The target is a bacterial helix-turn-helix transcriptional regulator.

Target sequence: MENFHHTGGCPIRDVLSKLGDKWTMLIMVTLKTNGTMRFCDIQKTIGDISQRMLTVTLRSLETDGLVIRKVYAEVPPRVEYSLTEMGHSLMPHIESLVGWALEHMADILERRGVQQEVD

Starting minibinder sequence: SGMTKAEKKALLKRLLRQFEEADARYDRLMDKLERMGKPPDESIDEAMAALYRVLKLYRAMMDILTEELES

Predicted structure:
């Protein structure tokens, strides 16, 4: 498939590509499952994400309206993250799309394997 | 009964590494296909199988993160 970037960039494709990023997905699943979490707890739960990557990804998710960052006036300040209503509503659709893709890909590969053997 | 918290964390770490390797392989295969004017079916099949592995690993990681809280 020719890249949409040939048309000067497609914002929809760029957003969907970001949502397909593994860090984006792992963070969203973690927040969906655990609810409100602090930065360090998210990092510990995922394990192999750097502080820089987690910061960048959370900022991107916040900008997109999928995650909300709350600051509590304490000493030191407590910062927590959670999925927005939009973020929660998106998760079932992503899970369904992945499931559909896995089912569809299995069928395609099976059919192509039979056709190659005839070759 | 299932896996301990430590075992689930170790499994997630292994899956993340496998995912990075599979994703990188898929990207290389797709770059190669783009350079081919008329890619052979075998090359297309290889790229599709690589994508399927990426998706399976993706789902496995999501499942582990969801299960860890329920157990």

All structures and binding effects described here are computed predictions, and none has been measured.

What does D45->T/M62->A do to the starting binder? Predicted binding is improved, and this mutant becomes the incumbent, the best design so far and the basis for further mutations. In the binder's second helix, T45 trades the aspartate's salt bridge with target R112 for a hydrogen bond, while the small A62 still touches target V29. In the first helix, D23 gains a salt bridge to target K22. Neither mutation can be credited alone.

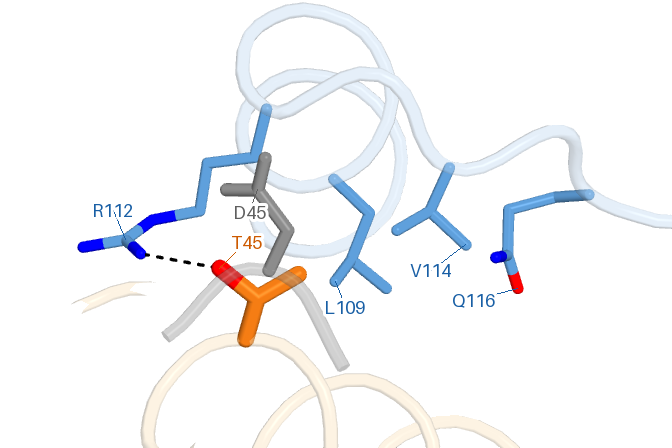
D45->T is shown near target L109, R112, V114 and Q116, with the old side chain gray, the new one orange and target residues blue. Throughout, dashed lines are the polar contacts of just the one model drawn; the text goes by what most predictions agree on, which may be fewer bonds.

How does D23->Y/A62->M compare with the incumbent? It underperforms in silico and is set aside. Position 23 gives up its salt bridge with target K22 to lie against target L16, and the restored M62 contacts target V29 as alanine does. The binder also shifts, so that its E20 leaves target W23 and pairs with K22. The cost could come from either mutation.

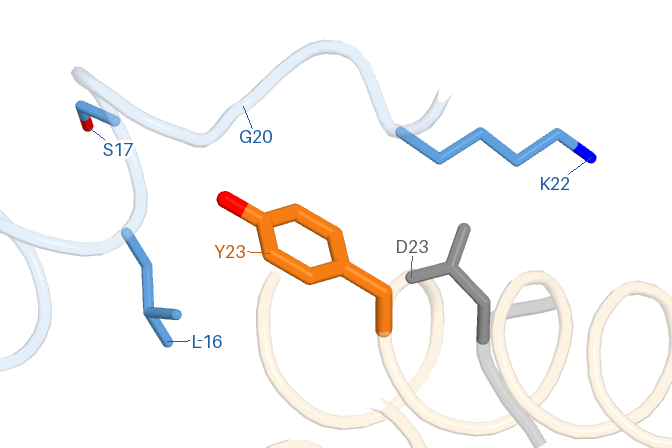
D23->Y is shown with target L16, S17, G20 and K22.

What is the effect of A49->S/Y58->L? Predicted binding is greatly reduced. In the incumbent, A49 rests against target L109, and Y58 against target M25 and L26. The mutant cannot be placed reliably on the target, so its contacts are unknown. Serine may be too polar beside a leucine, or L58 may fail to fill the space of the aromatic ring.

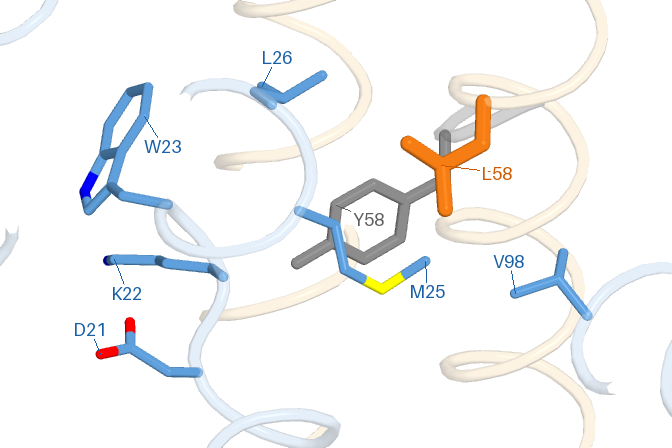
Y58->L is overlaid on the incumbent's pose, near target K22, M25, L26 and V98.

And if the pair is A49->G/L51->I? The predicted effect is strongly negative, and no dependable model of the complex emerges. Binder A49 and L51 normally meet L109 and M105 on one face of a target helix. Glycine removes a contacting methyl group and tends to loosen helices, while isoleucine branches closer to the backbone than leucine. Either could spoil the fit.

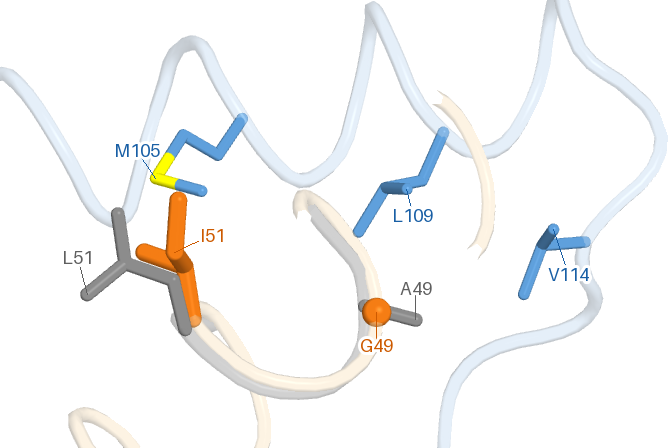
A49->G/L51->I is laid onto the incumbent's pose beside target M105, L109 and V114.

What does K56->V do on its own? It is predicted to destabilize the complex severely. Although lysine is charged at its tip, its long hydrocarbon stem can pack, and binder K56 lies against target L102. Valine may be too short to do the same, and it is less suited to a helix, but the mutant yields no trustworthy pose in which to check this.

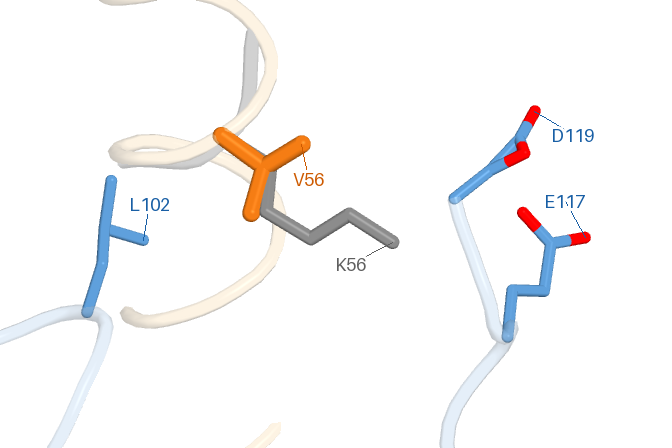
K56->V is superimposed on the incumbent's pose, with target L102, E117 and D119.

How does E20->H/M48->V fare? This mutant is expected to be a far weaker binder. The incumbent uses E20 to contact target W23, and M48 to reach target I108 and R112, so two separate patches change at once. Valine plausibly lacks methionine's reach, though with the binding mode unresolved, the histidine may be just as responsible.

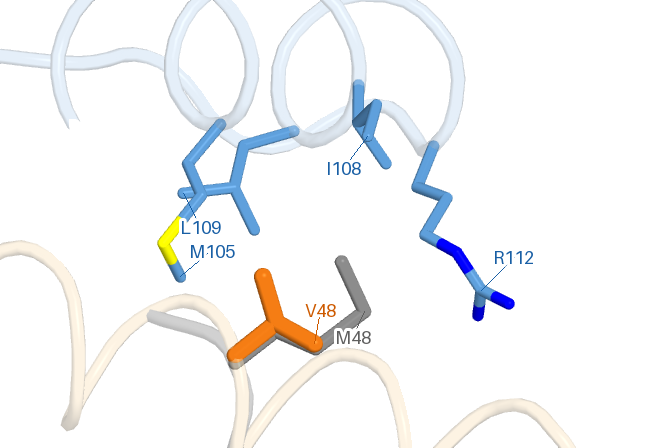
M48->V is overlaid on the incumbent's pose near target M105, I108, L109 and R112.

What follows from Y58->W/T66->I? Predicted binding is sharply reduced, leaving no credible bound arrangement. Binder T66 only grazes target V29 and T33, whereas Y58 sits against target M25 and L26. Mutants with a smaller and a larger residue at 58 have both done badly, which suggests a site fitted to tyrosine, although each carries a second mutation.

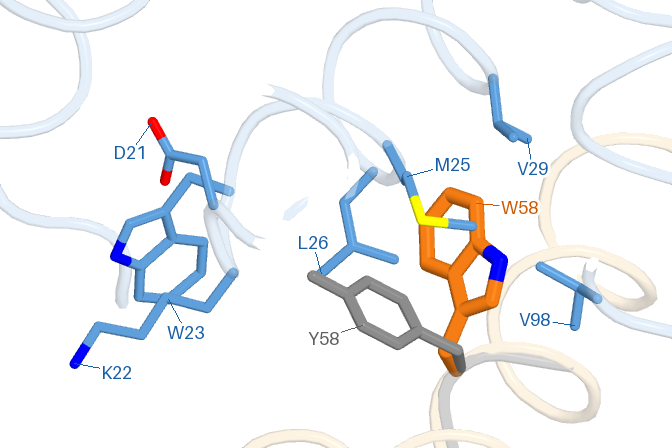
Y58->W is placed on the incumbent's pose among target K22, W23, M25, L26 and V98.

Where does L16->A/E68->I rank? It outperforms the incumbent in silico, and both mutations are carried forward. Binder L16 contacts target W23, I46, G47 and D48, while A16 merely brushes target K22. Position 68 has no lasting target contact in either form. The binder shifts, bringing its L65 onto target L26 and its L69 onto target T30 and T45. This new seating may outweigh the lost leucine contacts.

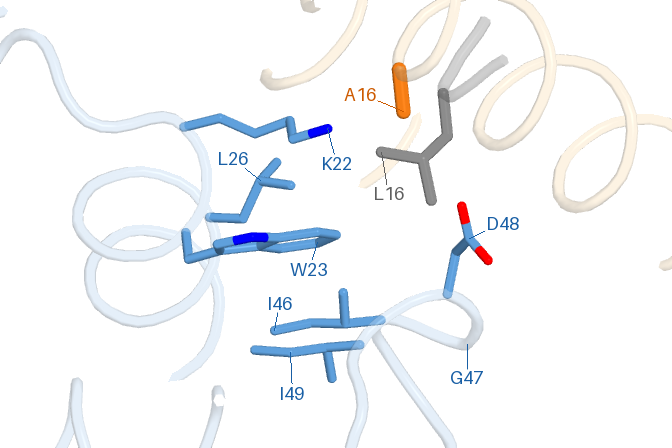
L16->A is shown with target K22, W23, L26 and I46 through I49.

What happens with E20->D alone? The predicted effect is positive, making this the new incumbent. Both acids form a salt bridge with target K22, but aspartate is shorter and may hold the pairing with less loss of flexibility. Farther away, binder K56 gains a salt bridge to target D119, and binder Y58 a hydrogen bond to the backbone of target L19.

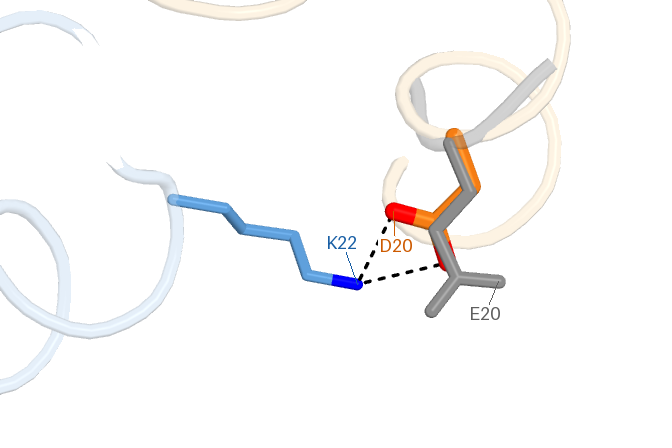
E20->D is shown beside target K22.

How does the complex respond to D20->Q/A49->V? The pair is predicted to destabilize it greatly. Neutral Q20 loses the salt bridge to target K22 and leans on target W23. V49 keeps target L109 and adds target V114, but its neighbour M48 slides from target I108 to L109, and the newly gained links from binder K56 and Y58 disappear. Lost charge and crowding at 49 are both plausible causes.

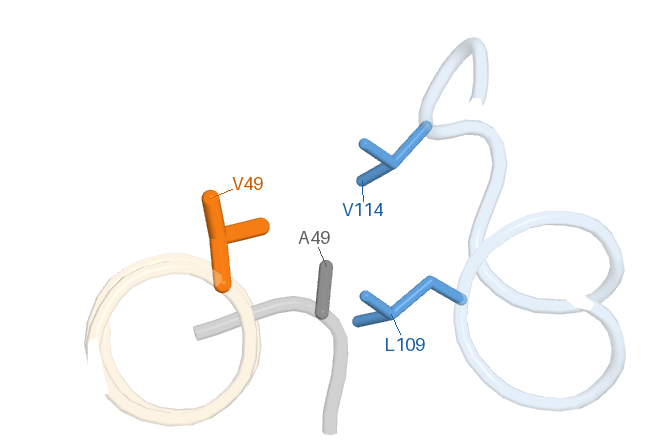
A49->V is shown with target L109 and V114.

What comes of the charge reversal E70->K? Predicted binding is essentially unchanged, so the incumbent keeps E70. Near the end of the binder's second helix, glutamate hardly reaches target T33, while lysine settles against it. Threonine is uncharged, which may be why the sign of the charge matters little here.

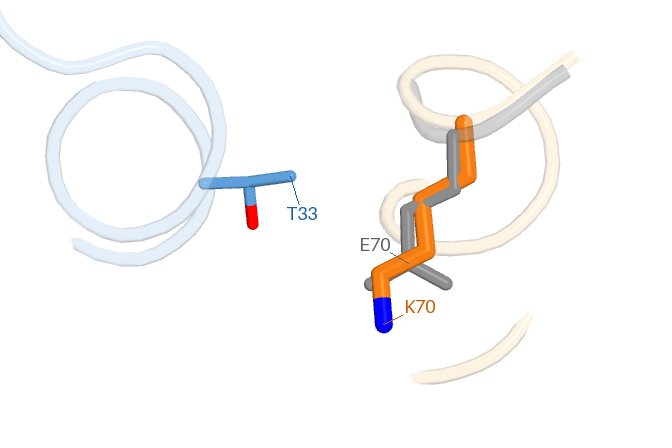
E70->K is shown next to target T33.

What about F19->Y/R59->Q? The predicted effect is about neutral, and neither mutation is kept. Y19 preserves the ring's contact with target K22 and adds a hydrogen bond to the backbone of target G20. Q59 lies against target L102 as arginine does, suggesting that this contact needs no positive charge. Binder K56 loses its salt bridge to target D119, so small gains and losses may cancel.

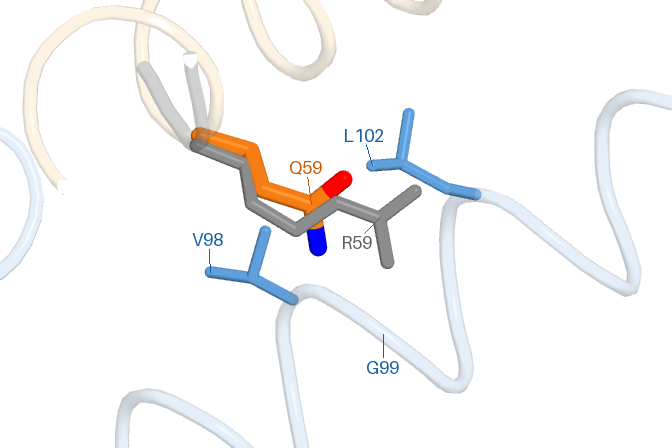
R59->Q is shown with target V98, G99 and L102.

How does K56->Q/L65->I perform? A weaker binder is expected. Q56 still touches target L102, but lacks lysine's salt bridge to target D119 and its hydrogen bond to the backbone of target E117. I65 keeps target L26 while exchanging V29 for T30, and binder Y58 loses its hydrogen bond to target L19. The previous mutant sheds the D119 bridge at no net cost, so that loss alone is an unlikely explanation.

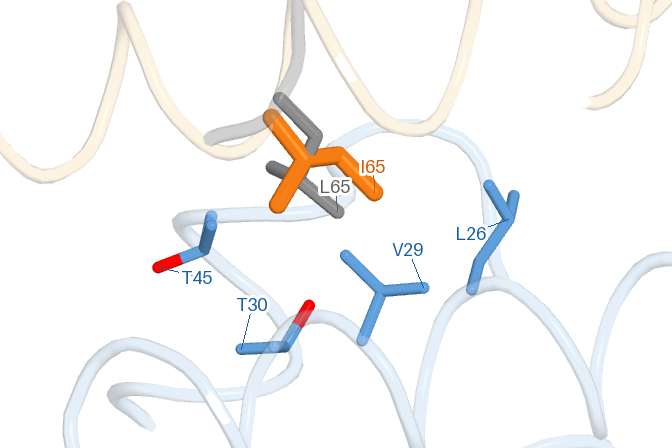
L65->I is shown among target L26, V29, T30 and T45.

What does lengthening two acids with D27->E/D41->E do? It leaves predicted binding about the same, and the incumbent stays. Position 27 makes no persistent contact with the target either way. E41 forms a salt bridge with target R112, which D41 only skims. An added ion pair need not help, perhaps because ordering two flexible side chains and displacing their water offsets the attraction.

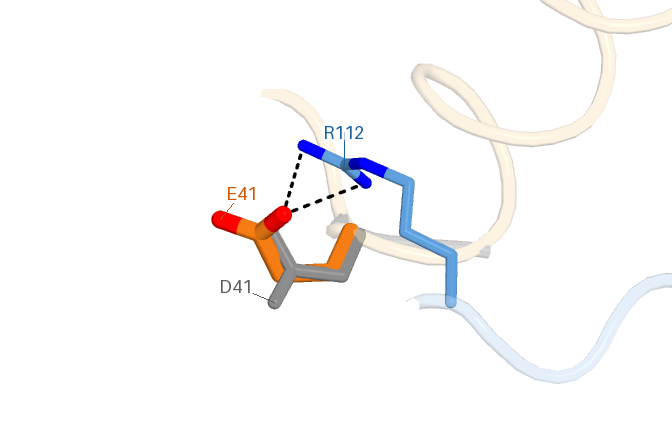
D41->E is shown beside target R112.

What is the result of R59->Y? The mutant underperforms by a wide margin in silico. Binder R59 lies against target L102, and with tyrosine there the binder finds no reliable placement. Since glutamine is tolerated in an earlier pair, the site seems to accept slender, flexible side chains more readily than a rigid ring.

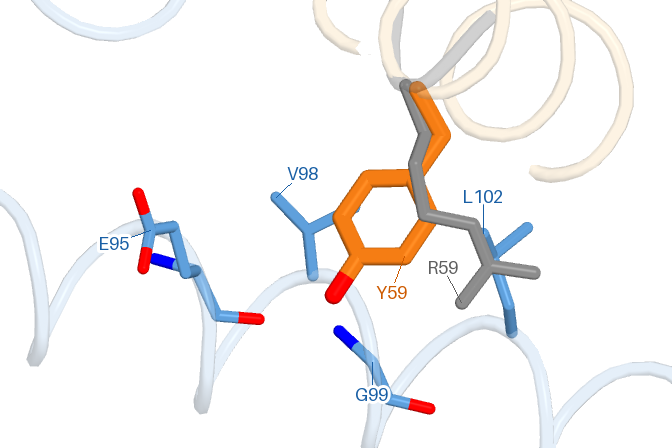
R59->Y is laid onto the incumbent's pose near target E95, V98, G99 and L102.

How does K9->I/Y52->F turn out? Its predicted effect is large and negative. Binder K9 scarcely meets target K44, but Y52 nestles among target L102, M105, A106, L109 and Q116. Phenylalanine keeps the ring and drops the hydroxyl, which might matter near the polar Q116. The mutant's pose is too uncertain to confirm this or to rule out the mutation at 9.

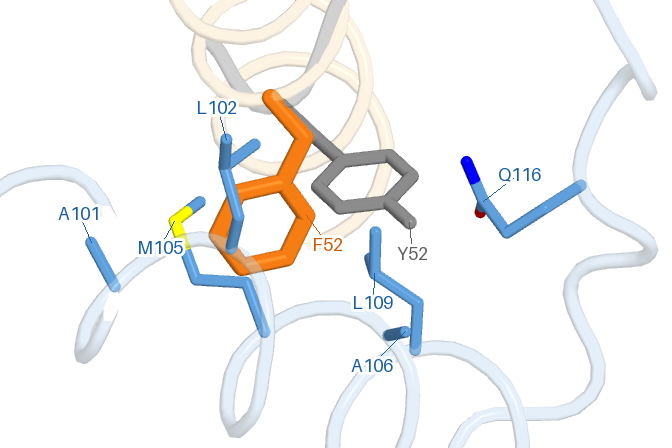
Y52->F is overlaid on the incumbent's pose with target L102, M105, A106, L109 and Q116.

What does A16->I/L69->V bring? It is predicted to stabilize the complex and takes over as the incumbent. Where alanine only brushes target K22, I16 packs against K22, W23 and L26, probably covering nonpolar surface that alanine leaves open. V69 retains target T30 and T33 and swaps T45 for N34. Binder K9 also gains a hydrogen bond to the backbone of target K44. Either mutation, or both, may supply the benefit.

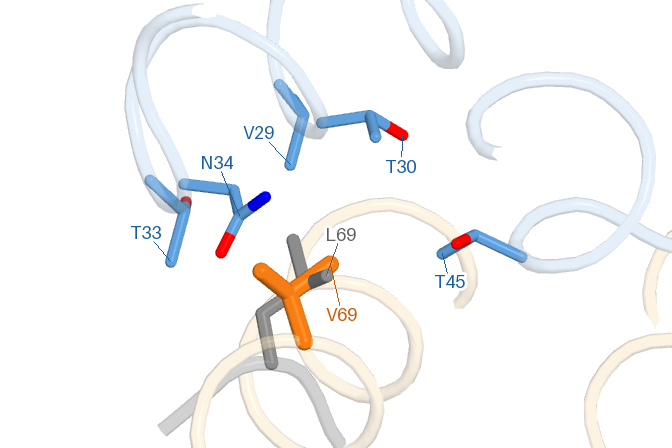
L69->V is shown with target V29, T30, T33, N34 and T45.

How does I16->R/L51->F compare? Predicted binding is much reduced, and the incumbent is retained. R16 keeps target W23 and L26, adds a salt bridge to target D48, and hydrogen bonds to the backbone of target I46 and G47. F51, however, nearly loses the contact that leucine makes with target M105. A poorly fitting ring, or a charge partly buried beside nonpolar residues, may cost more than the new polar bonds return.

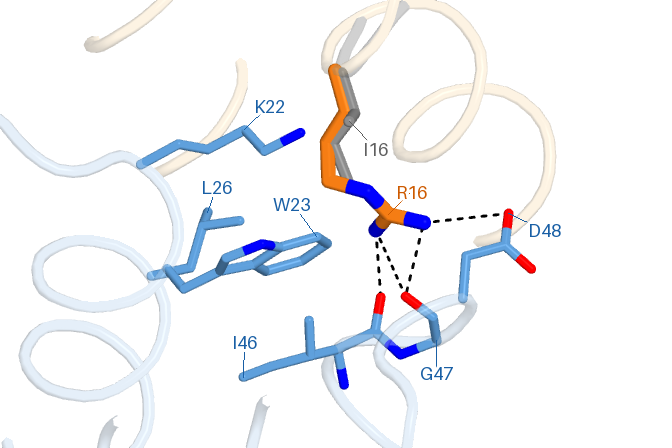
I16->R is shown among target K22, W23, L26, I46, G47 and D48.

The best design overall differs from the start by L16->I/E20->D/D45->T/M62->A/E68->I/L69->V and is expected to be a far stronger binder.

Its sequence: SGMTKAEKKALLKRLIRQFDEADARYDRLMDKLERMGKPPDESITEAMAALYRVLKLYRAMADILTEIVES

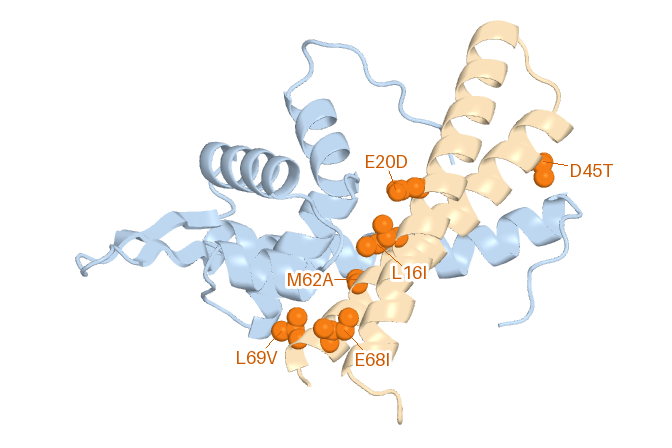
The whole final complex is shown with the target pale blue, the binder pale orange and the side chains that differ from the start as orange spheres.

For this target, the predictions favor a largely nonpolar face along the binder's second helix. M48, A49, L51, Y52 and L55 cover the target helix from L102 to R112, supported by long, flexible side chains at 56 and 59 against target L102. Tyrosine at 58 packs against target M25 and V98 and bonds to the backbone of L19. Binder M61, a small A62, L65 and V69 continue along the target from M25 to N34. On the first helix, the favored residues are isoleucine at 16 against target W23 and L26, with an aromatic ring at 19 and aspartate at 20 for target K22. Threonine at binder 45 appears sufficient for target R112.

The predictions argue most directly against valine at 56 and tyrosine at 59, each tested alone. Paired mutations also caution against replacing Y52 or Y58, shortening M48, reshaping A49 or L51, removing the charge at 20, or putting arginine at 16. Extra salt bridges and hydrogen bonds bring no dependable predicted gain, so preserving the close nonpolar fit comes first.